Engineer: The target is an HPt domain-containing protein from Salinimonas.

Target sequence: MVDMTKVPECELSRRLGGDSTLVRKLLCRFSANLPILIVRLSLAIKSNDASRAKSQITMLEEVAKSIGAADLEDQLSMLRVQLADLPAENPGLLQTDVETIAVNFRQHLEKRFAITPEDRPDSTVL

Starting minibinder: PFFFGPPPGGFYGDKHYIKKEVVEKIEKLLEQLDKLYEQAQKAYNEYLMADKKNEKKAYRKLQKIEKKINKVARELFKIIQSAPQ

Predicted starting complex, target first:
Amino acid sequence: MVDMTKVPECELSRRLGGDSTLVRKLLCRFSANLPILIVRLSLAIKSNDASRAKSQITMLEEVAKSIGAADLEDQLSMLRVQLADLPAENPGLLQTDVETIAVNFRQHLEKRFAITPEDRPDSTVL
Amino acid sequence: PFFFGPPPGGFYGDKHYIKKEVVEKIEKLLEQLDKLYEQAQKAYNEYLMADKKNEKKAYRKLQKIEKKINKVARELFKIIQSAPQ
């Protein structure tokens, strides 16, 4: 059972009228889907599909902004710039950057919203 | 329509609530996304297992599922952007 007594103020909370239950529901669903979102981004990069990759980054940036994760917004913006040069000269470095973003999203959700992977069924890890 | 800045005094301030109909729509869209993400996972696994002959077909299947996800996600985003009411 997760303690939800501290849901921070953020753009998402404000737009949803301060409804912490709804905010948590949305973010739990995002958390559960994060692994496949990361896989989709990695696949777009591996396939040299800059348009798909940028679309995924835009979605993640909107989430990061809505939950007040300014460092994640910056990391995603930097990754977007690196996508201008696909195929990548160092694809392993881009994949490491994607993995770091995933870890940082997980940490933000856990520390700020008390959301862990246990709030959703296990996703297939990729 | 809104100006490019926020409306004066923000969106309805802190004294509003979200209509039950809007909450129900958000929940239905989340259920649709859950199913679509499950389909995407299966399609991704099929892509990983695809030989060279089937690789392009598997990739197109992933793209079709992604388009559906993007459509539902855009609808969800639109609803959130127009709340609260």
């Amino acid at each position: 059972m997760v303690d939800m007594t501290k849901v921070p103020e953020c753009e998402l909370s404000r737009r949803l009228g301060g409804d912490s239950t709804l905010v948590r529901k949305l973010l739990c669903r995002f958390s559960a889907n994060l692994p496949i979102l990361i896989v989709r981004l990695s696949l777009a990069i591996k396939s040299n599909d800059a348009s798909r990759a940028k679309s995924q980054i835009t979605m993640l940036e909107e989430v990061a902004k809505s939950i007040g994760a300014a460092d994640l917004e910056d990391q995603l913006s930097m990754l977007r710039v690196q996508l201008a040069d696909l195929p990548a000269e160092n694809p392993g470095l881009l994949q490491t950057d994607v993995e770091t973003i995933a870890v940082n999203f997980r940490q933000h959700l856990e520390k700020r919203f008390a959301i862990t992977p246990e709030d959703r069924p296990d996703s297939t890890v990729l | 329509p809104f100006f490019f800045g926020p409306p004066p005094g923000g969106f309805y301030g802190d004294k509003h609530y979200i209509k039950k109909e809007v909450v129900e729509k958000i929940e239905k869209l989340l259920e649709q996304l859950d199913k679509l993400y499950e389909q995407a996972q299966k399609a991704y696994n099929e892509y990983l297992m695809a030989d060279k002959k089937n690789e392009k077909k598997a990739y197109r299947k992933l793209q079709k599922i992604e388009k559906k996800i993007n459509k539902v996600a855009r609808e969800l985003f639109k609803i959130i952007q127009s709340a609260p009411q």

Analyst: Every structure and outcome here is a computed prediction, and nothing rests on a measurement.

Engineer: What does L30R+A83Q do to the starting binder?

Analyst: Predicted affinity is much lower. Binder L30, on helix 1, lies against target K25, L26 and R29, while A83, in a loop, only grazes target R15. The candidate cannot be placed reliably, so its new contacts are unknown. Arginine would bring positive charge to an already positive patch, a plausible cause, though A83Q may contribute. The starting design remains the parent sequence.

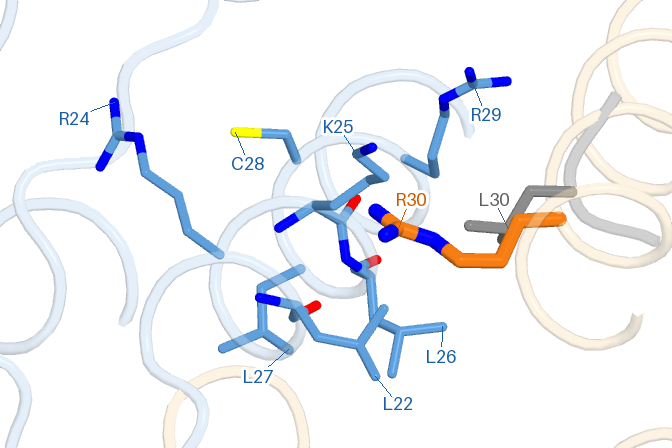
L30R is laid onto the earlier design's pose near target K25, L26 and R29, with the old side chain gray, the new one orange and target residues blue. These views use one predicted model apiece and draw its polar contacts as dashes; the description keeps to bonds found in a majority of the models.

Engineer: How does E27D+Y37A fare?

Analyst: It is predicted to bind far more weakly and is dropped. On helix 1, binder E27 forms a salt bridge with target K25, and Y37 covers target N33, I36 and L37. No dependable arrangement emerges after the swaps. Aspartate may fall short of the lysine, and alanine removes a whole ring, so either could be responsible.

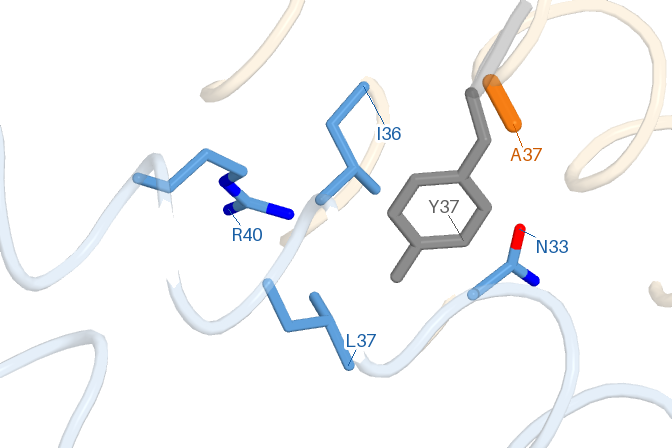
Y37A is shown with target N33, I36, L37 and R40.

Engineer: What about Y37F alone?

Analyst: Predicted affinity is higher, and F37 enters the parent sequence. Phenylalanine meets target N33, I36 and L37 just as tyrosine does, although binder L30 loses a backbone hydrogen bond to target R29. The contacts don't explain the gain. One inference is that this largely greasy patch prefers a ring without a hydroxyl, which is costly to take out of water.

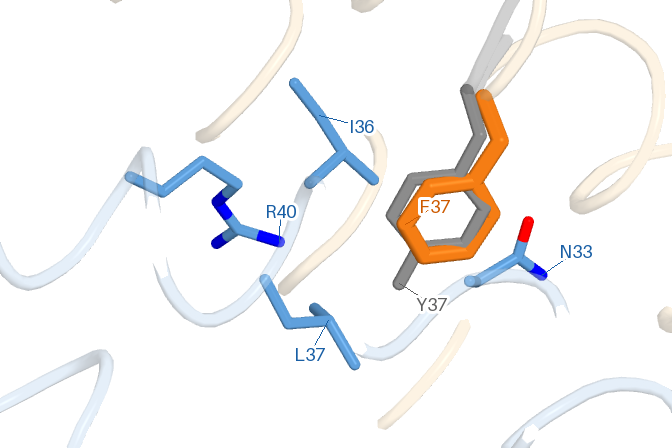
Y37F appears beside target N33, I36, L37 and R40.

Engineer: What happens with L30M+Y44H?

Analyst: This candidate is predicted to bind more weakly, so neither swap stays. Methionine keeps leucine's contacts with target K25, L26 and R29. Further along helix 1, Y44 touches target I36 and V39, whereas histidine reaches only V39. Elsewhere, binder Y59 gains a hydrogen bond to target D49, and N70 loses its bond to target R40. The smaller, more polar ring may cover less hydrophobic surface, but methionine's flexibility could also cost something.

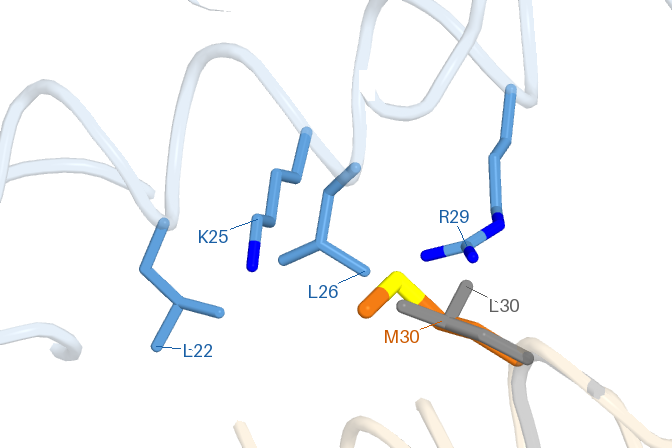
L30M is drawn among target L22, K25, L26 and R29.

Engineer: And F37G?

Analyst: Predicted affinity is far lower, and F37 stays. Without the ring against target N33, I36 and L37, the binder has no convincing placement. This single swap shows that the position matters greatly. Glycine removes the side chain and also tends to loosen helices, and both effects may be involved.

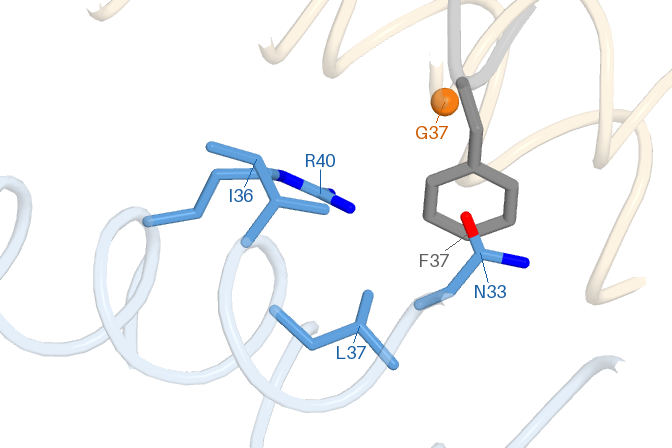
F37G is shown facing target N33, I36, L37 and R40.

Engineer: Where does Y59F+E66D land?

Analyst: Predicted affinity is about the same, and the parent sequence stands. Both positions are on helix 2. Y59 rests against target L43 and S47, while phenylalanine keeps only S47. E66 lies along target R40, pairs with R52 and hydrogen-bonds to Q56. Aspartate keeps that hydrogen bond and forms salt bridges with target R40 and R52, and binder I69 now touches R40. Retaining the negative charge probably preserves what matters, though opposing effects could be cancelling.

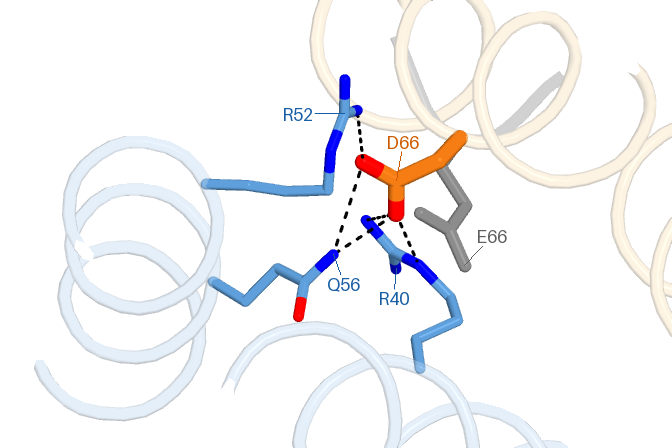
E66D is pictured with target R40, R52 and Q56.

Engineer: What is the prediction for I18Y+E27R?

Analyst: It is predicted to bind much more weakly and is set aside. In the parent sequence, loop residue I18 nestles against target L16, and E27 pairs with target K25. The candidate has no trustworthy bound structure. Arginine would turn that attraction into repulsion, and tyrosine may crowd the loop contact, but their shares cannot be separated.

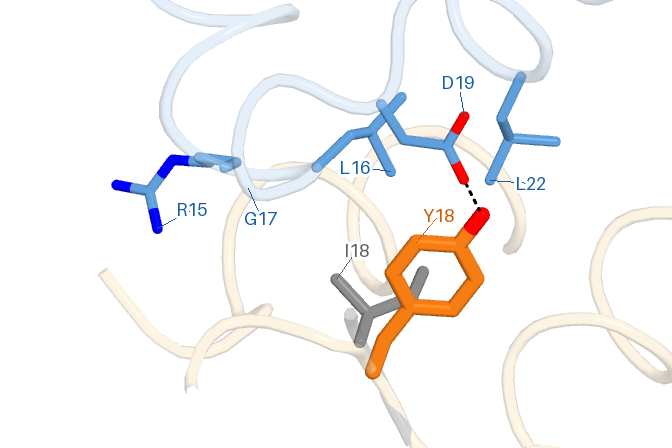
I18Y appears near target R15, L16, G17, D19 and L22.

Engineer: How about Y47I+A83D?

Analyst: Predicted affinity is much lower, so both are discarded. Binder Y47, on helix 1, leans on target L43, and A83 brushes target R15. How the candidate sits is uncertain. Isoleucine may lack the ring's reach, and although aspartate might seem suited to a nearby arginine, nothing here shows such a pairing.

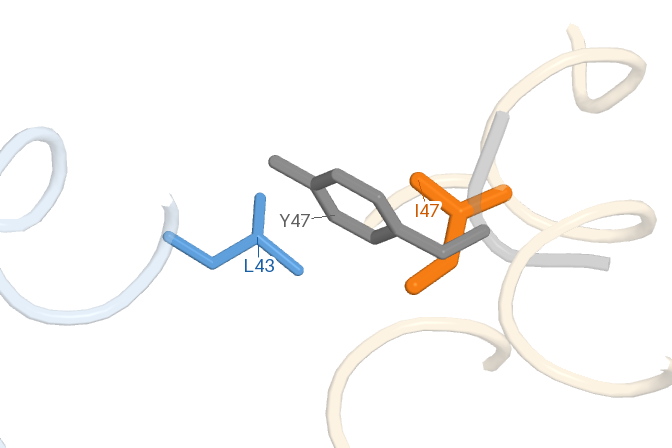
Y47I is shown next to target L43.

Engineer: What comes of H16V+F37I?

Analyst: The pair is predicted to bind far more weakly and isn't kept. Binder H16, in a loop, touches target G17, and F37 covers target N33, I36 and L37. Neither replacement has contacts that can be trusted. Isoleucine is hydrophobic, but its branched shape may substitute poorly for a flat ring. The loop swap could also be harmful.

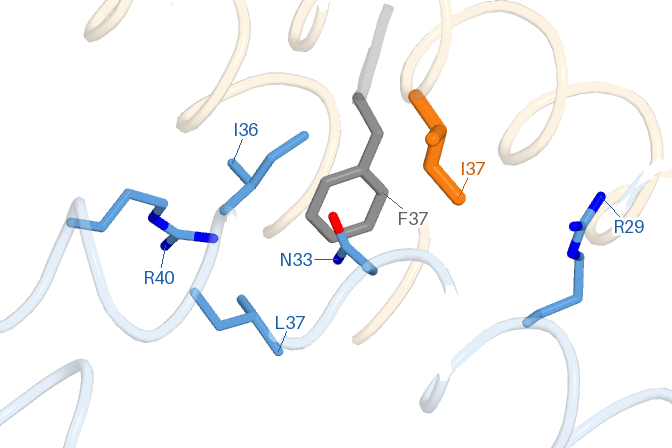
F37I is drawn with target R29, N33, I36, L37 and R40.

Engineer: And K15L+N70Q?

Analyst: Predicted affinity is far lower, leaving the parent sequence as it is. Loop residue K15 contacts target G18, and N70, on helix 2, hydrogen-bonds to target R40. The candidate finds no reliable fit, so the cause is unclear. Glutamine's extra length might misplace the amide, or leucine might alter how the loop settles.

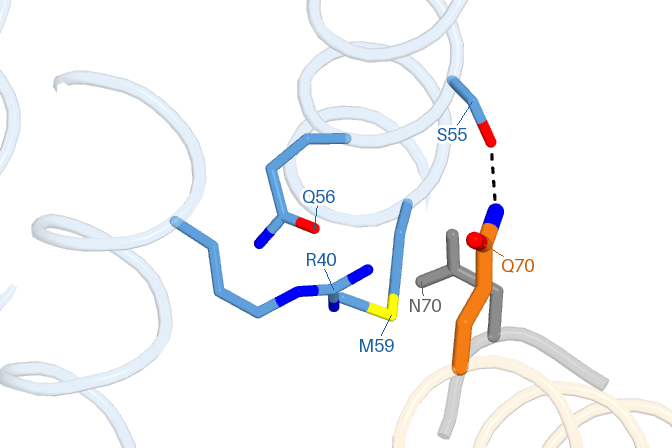
N70Q appears with target R40, S55, Q56 and M59.

Engineer: What does P7K+Q63L give?

Analyst: Predicted affinity is essentially unchanged, and the candidate isn't adopted. Loop position 7 has no persistent target contact as either residue. On helix 2, Q63 hydrogen-bonds to target D49 and lies against R52, while leucine keeps only the R52 contact. That hydrogen bond may be dispensable, or its loss may be offset.

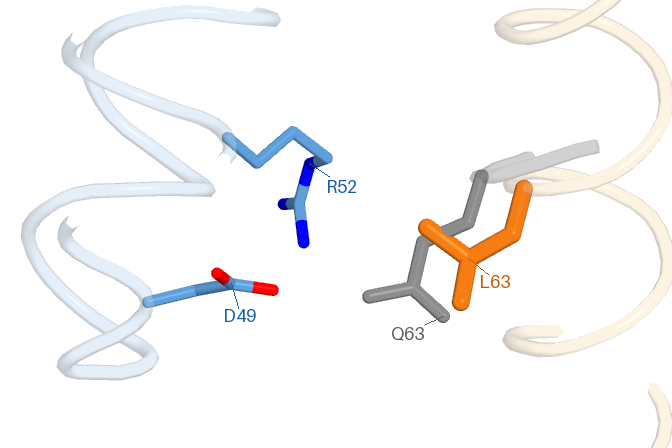
Q63L is shown beside target D49 and R52.

Engineer: How does L30F compare?

Analyst: It is predicted to bind more weakly, so leucine stays. The ring keeps target L26 and R29 but loses K25. Binder I26 also parts from target L22, and binder L76 from target L26. The bulkier side chain seems to prop the surfaces apart, suggesting that fit matters here as well as hydrophobicity.

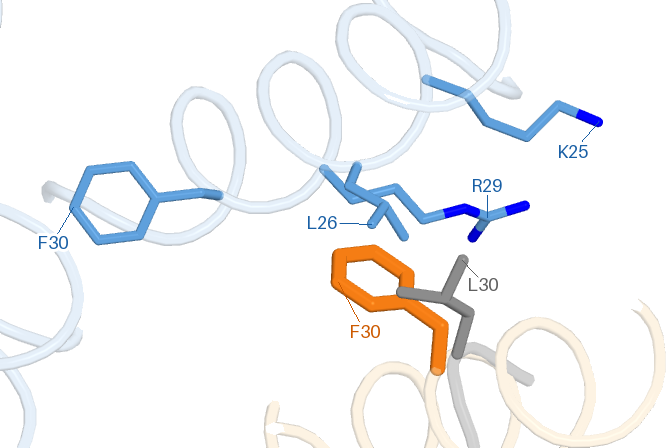
Binder swap L30F is drawn with the target's K25, L26, R29 and F30.

Engineer: What about L30M+D34N?

Analyst: Predicted affinity is lower, and neither is retained. Methionine touches target K25 and L26 but gives up leucine's contact with R29. One turn along helix 1, the salt bridge from D34 to target R29 becomes a hydrogen bond from neutral asparagine. A looser hold on that arginine is a reasonable explanation, though neither swap is isolated.

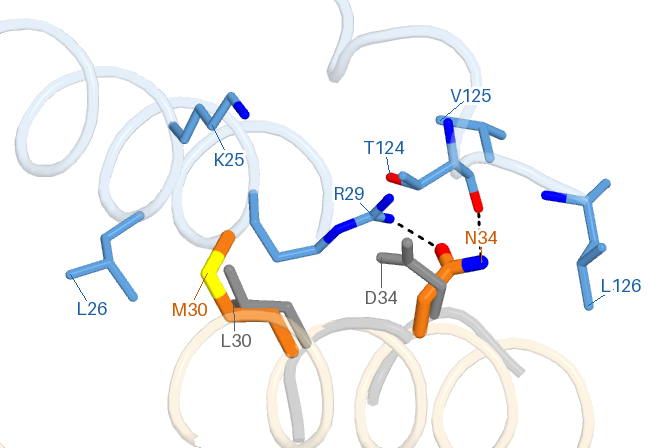
L30M+D34N is pictured near target K25, L26 and R29.

Engineer: What follows from K67A?

Analyst: The candidate is predicted to bind about as tightly as the parent sequence, which keeps K67. Neither lysine nor alanine at this helix 2 position steadily touches the target, which fits the result. Binder I80 loses contact with target L16, at no evident cost.

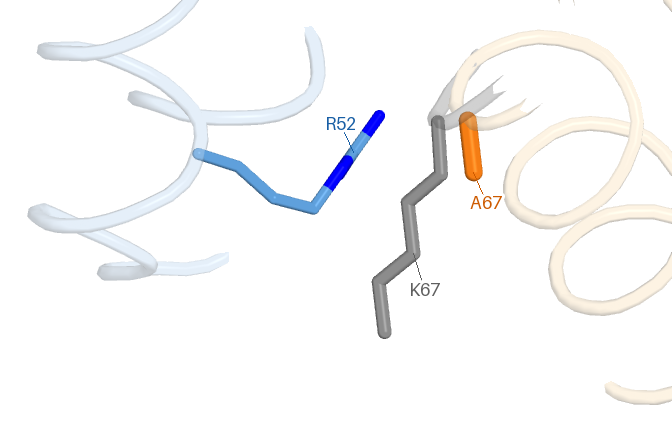
K67A is shown with target R52.

Engineer: And L76F?

Analyst: Predicted affinity holds roughly level, so L76 remains. Leucine and phenylalanine both reach from helix 2 to target L26. Unlike binder position 30, this site apparently has room for a ring but gains nothing from it.

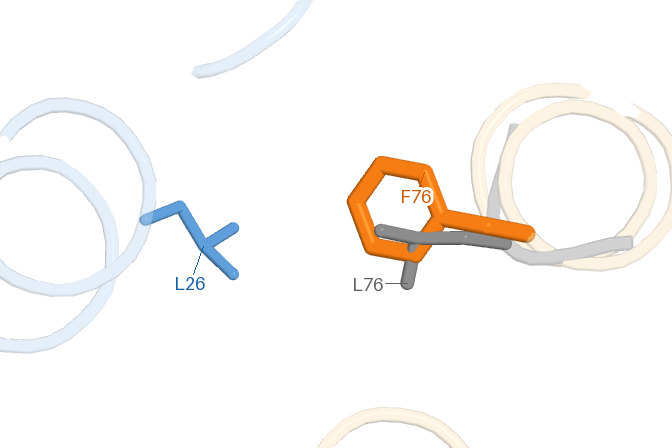
L76F appears alongside target L26.

Engineer: What happens with N70D+Q81K?

Analyst: It is predicted to bind more tightly, and both helix 2 swaps join the parent sequence. At binder position 70, a hydrogen bond to target R40 becomes a salt bridge. K81 keeps glutamine's backbone hydrogen bond to target R15 and adds a salt bridge with target E62. Binder Q41 also gains contact with target I36. Each new charge meets an opposite one, which probably explains the gain, though neither swap can take sole credit.

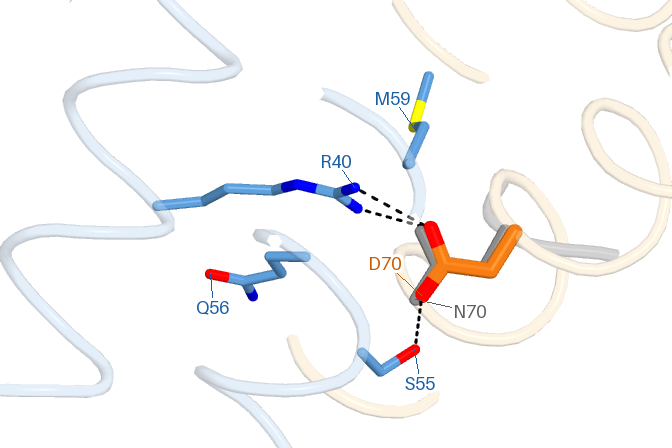
N70D is drawn near target R40, S55, Q56 and M59.

Engineer: How does F37Y+K81Q fare?

Analyst: Predicted affinity is much lower, so F37 and K81 stay. Tyrosine still covers target N33, I36 and L37. Glutamine keeps the backbone bond to target R15 but loses the salt bridge with E62, and a backbone hydrogen bond between binder H16 and target G17 disappears. This candidate is the starting design plus N70D, so that swap alone doesn't sustain the gains. The restored hydroxyl and the missing charge may both count.

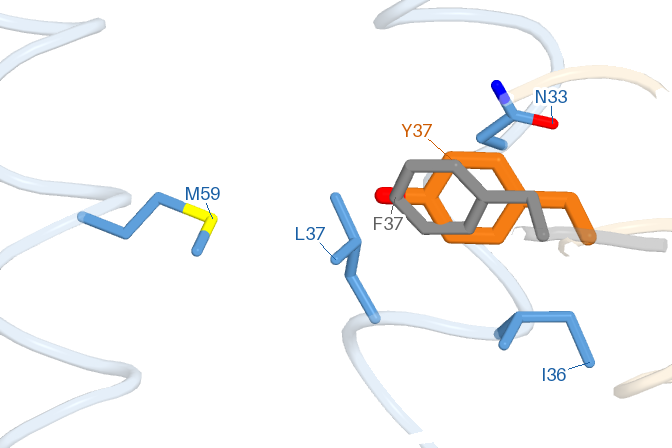
F37Y is shown with target N33, I36, L37 and M59.

Engineer: What does K19M+Q63L do?

Analyst: Predicted affinity is higher, and this becomes the parent sequence. Loop position 19 makes no lasting target contact before or after, and leucine at 63 lies against target R52 as glutamine does. Binder H16 loses its backbone hydrogen bond to target G17. These contacts leave the gain unexplained. Q63L makes little difference alongside P7K, which hints at K19M, but the parent sequence differs there too.

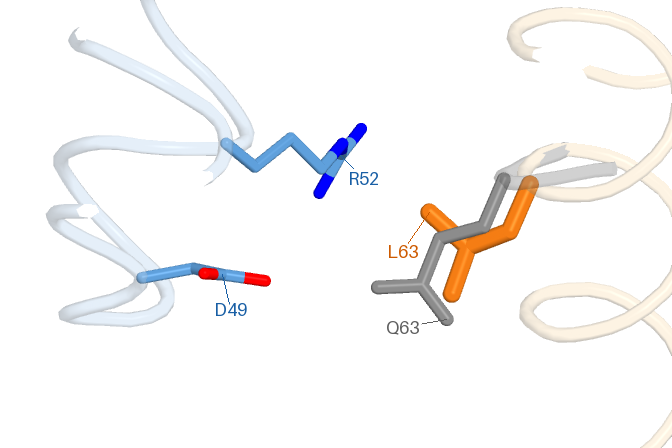
Q63L appears with target D49 and R52.

Engineer: Which design is best overall?

Analyst: That candidate, which carries K19M+Y37F+Q63L+N70D+Q81K. It is predicted to bind far more tightly than the starting design, with a confidently modelled interface.

Final sequence: PFFFGPPPGGFYGDKHYIMKEVVEKIEKLLEQLDKLFEQAQKAYNEYLMADKKNEKKAYRKLLKIEKKIDKVARELFKIIKSAPQ

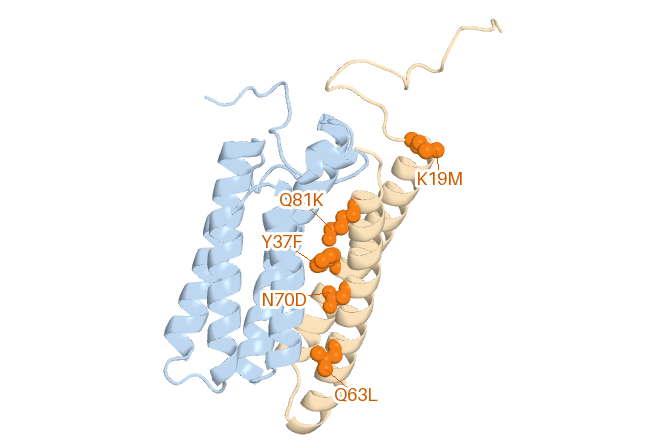
The whole final complex shows the target in pale blue and the binder in pale orange, with side chains that differ from the start as orange spheres.

Engineer: What does this target want from a binder?

Analyst: The predictions favor well-fitted hydrophobic side chains bordered by complementary charges. On helix 1, the clearest preferences are leucine at 30, against target K25, L26 and R29, and phenylalanine at 37, over target N33, I36 and L37. Binder Y44, Y47 and Y59 extend the packing to target V39 and L43. Binder I18, I26, L76 and I80 cover the patch around target L16, L22 and L26, while binder F77 meets target M59, E62 and V63, though most of these lack a separate test.

For charge, they favor acids at binder 27 and 34, facing target K25 and R29, acids at 66 and 70, by target R52 and R40, and lysine at 81, facing target E62. That evidence comes from paired swaps. Binder positions 67 and 76 tolerate the replacements tried, and M19 with L63 helps for no visible reason.

The predictions argue against removing the ring at binder 37 or adding one at 30. Less certainly, they disfavor methionine at 30, positive charge at 27 or 30, and smaller side chains at 44 and 47. Swaps at loop positions 15, 16 and 18 also deserve caution, since each appears only in a pair with much lower predicted affinity.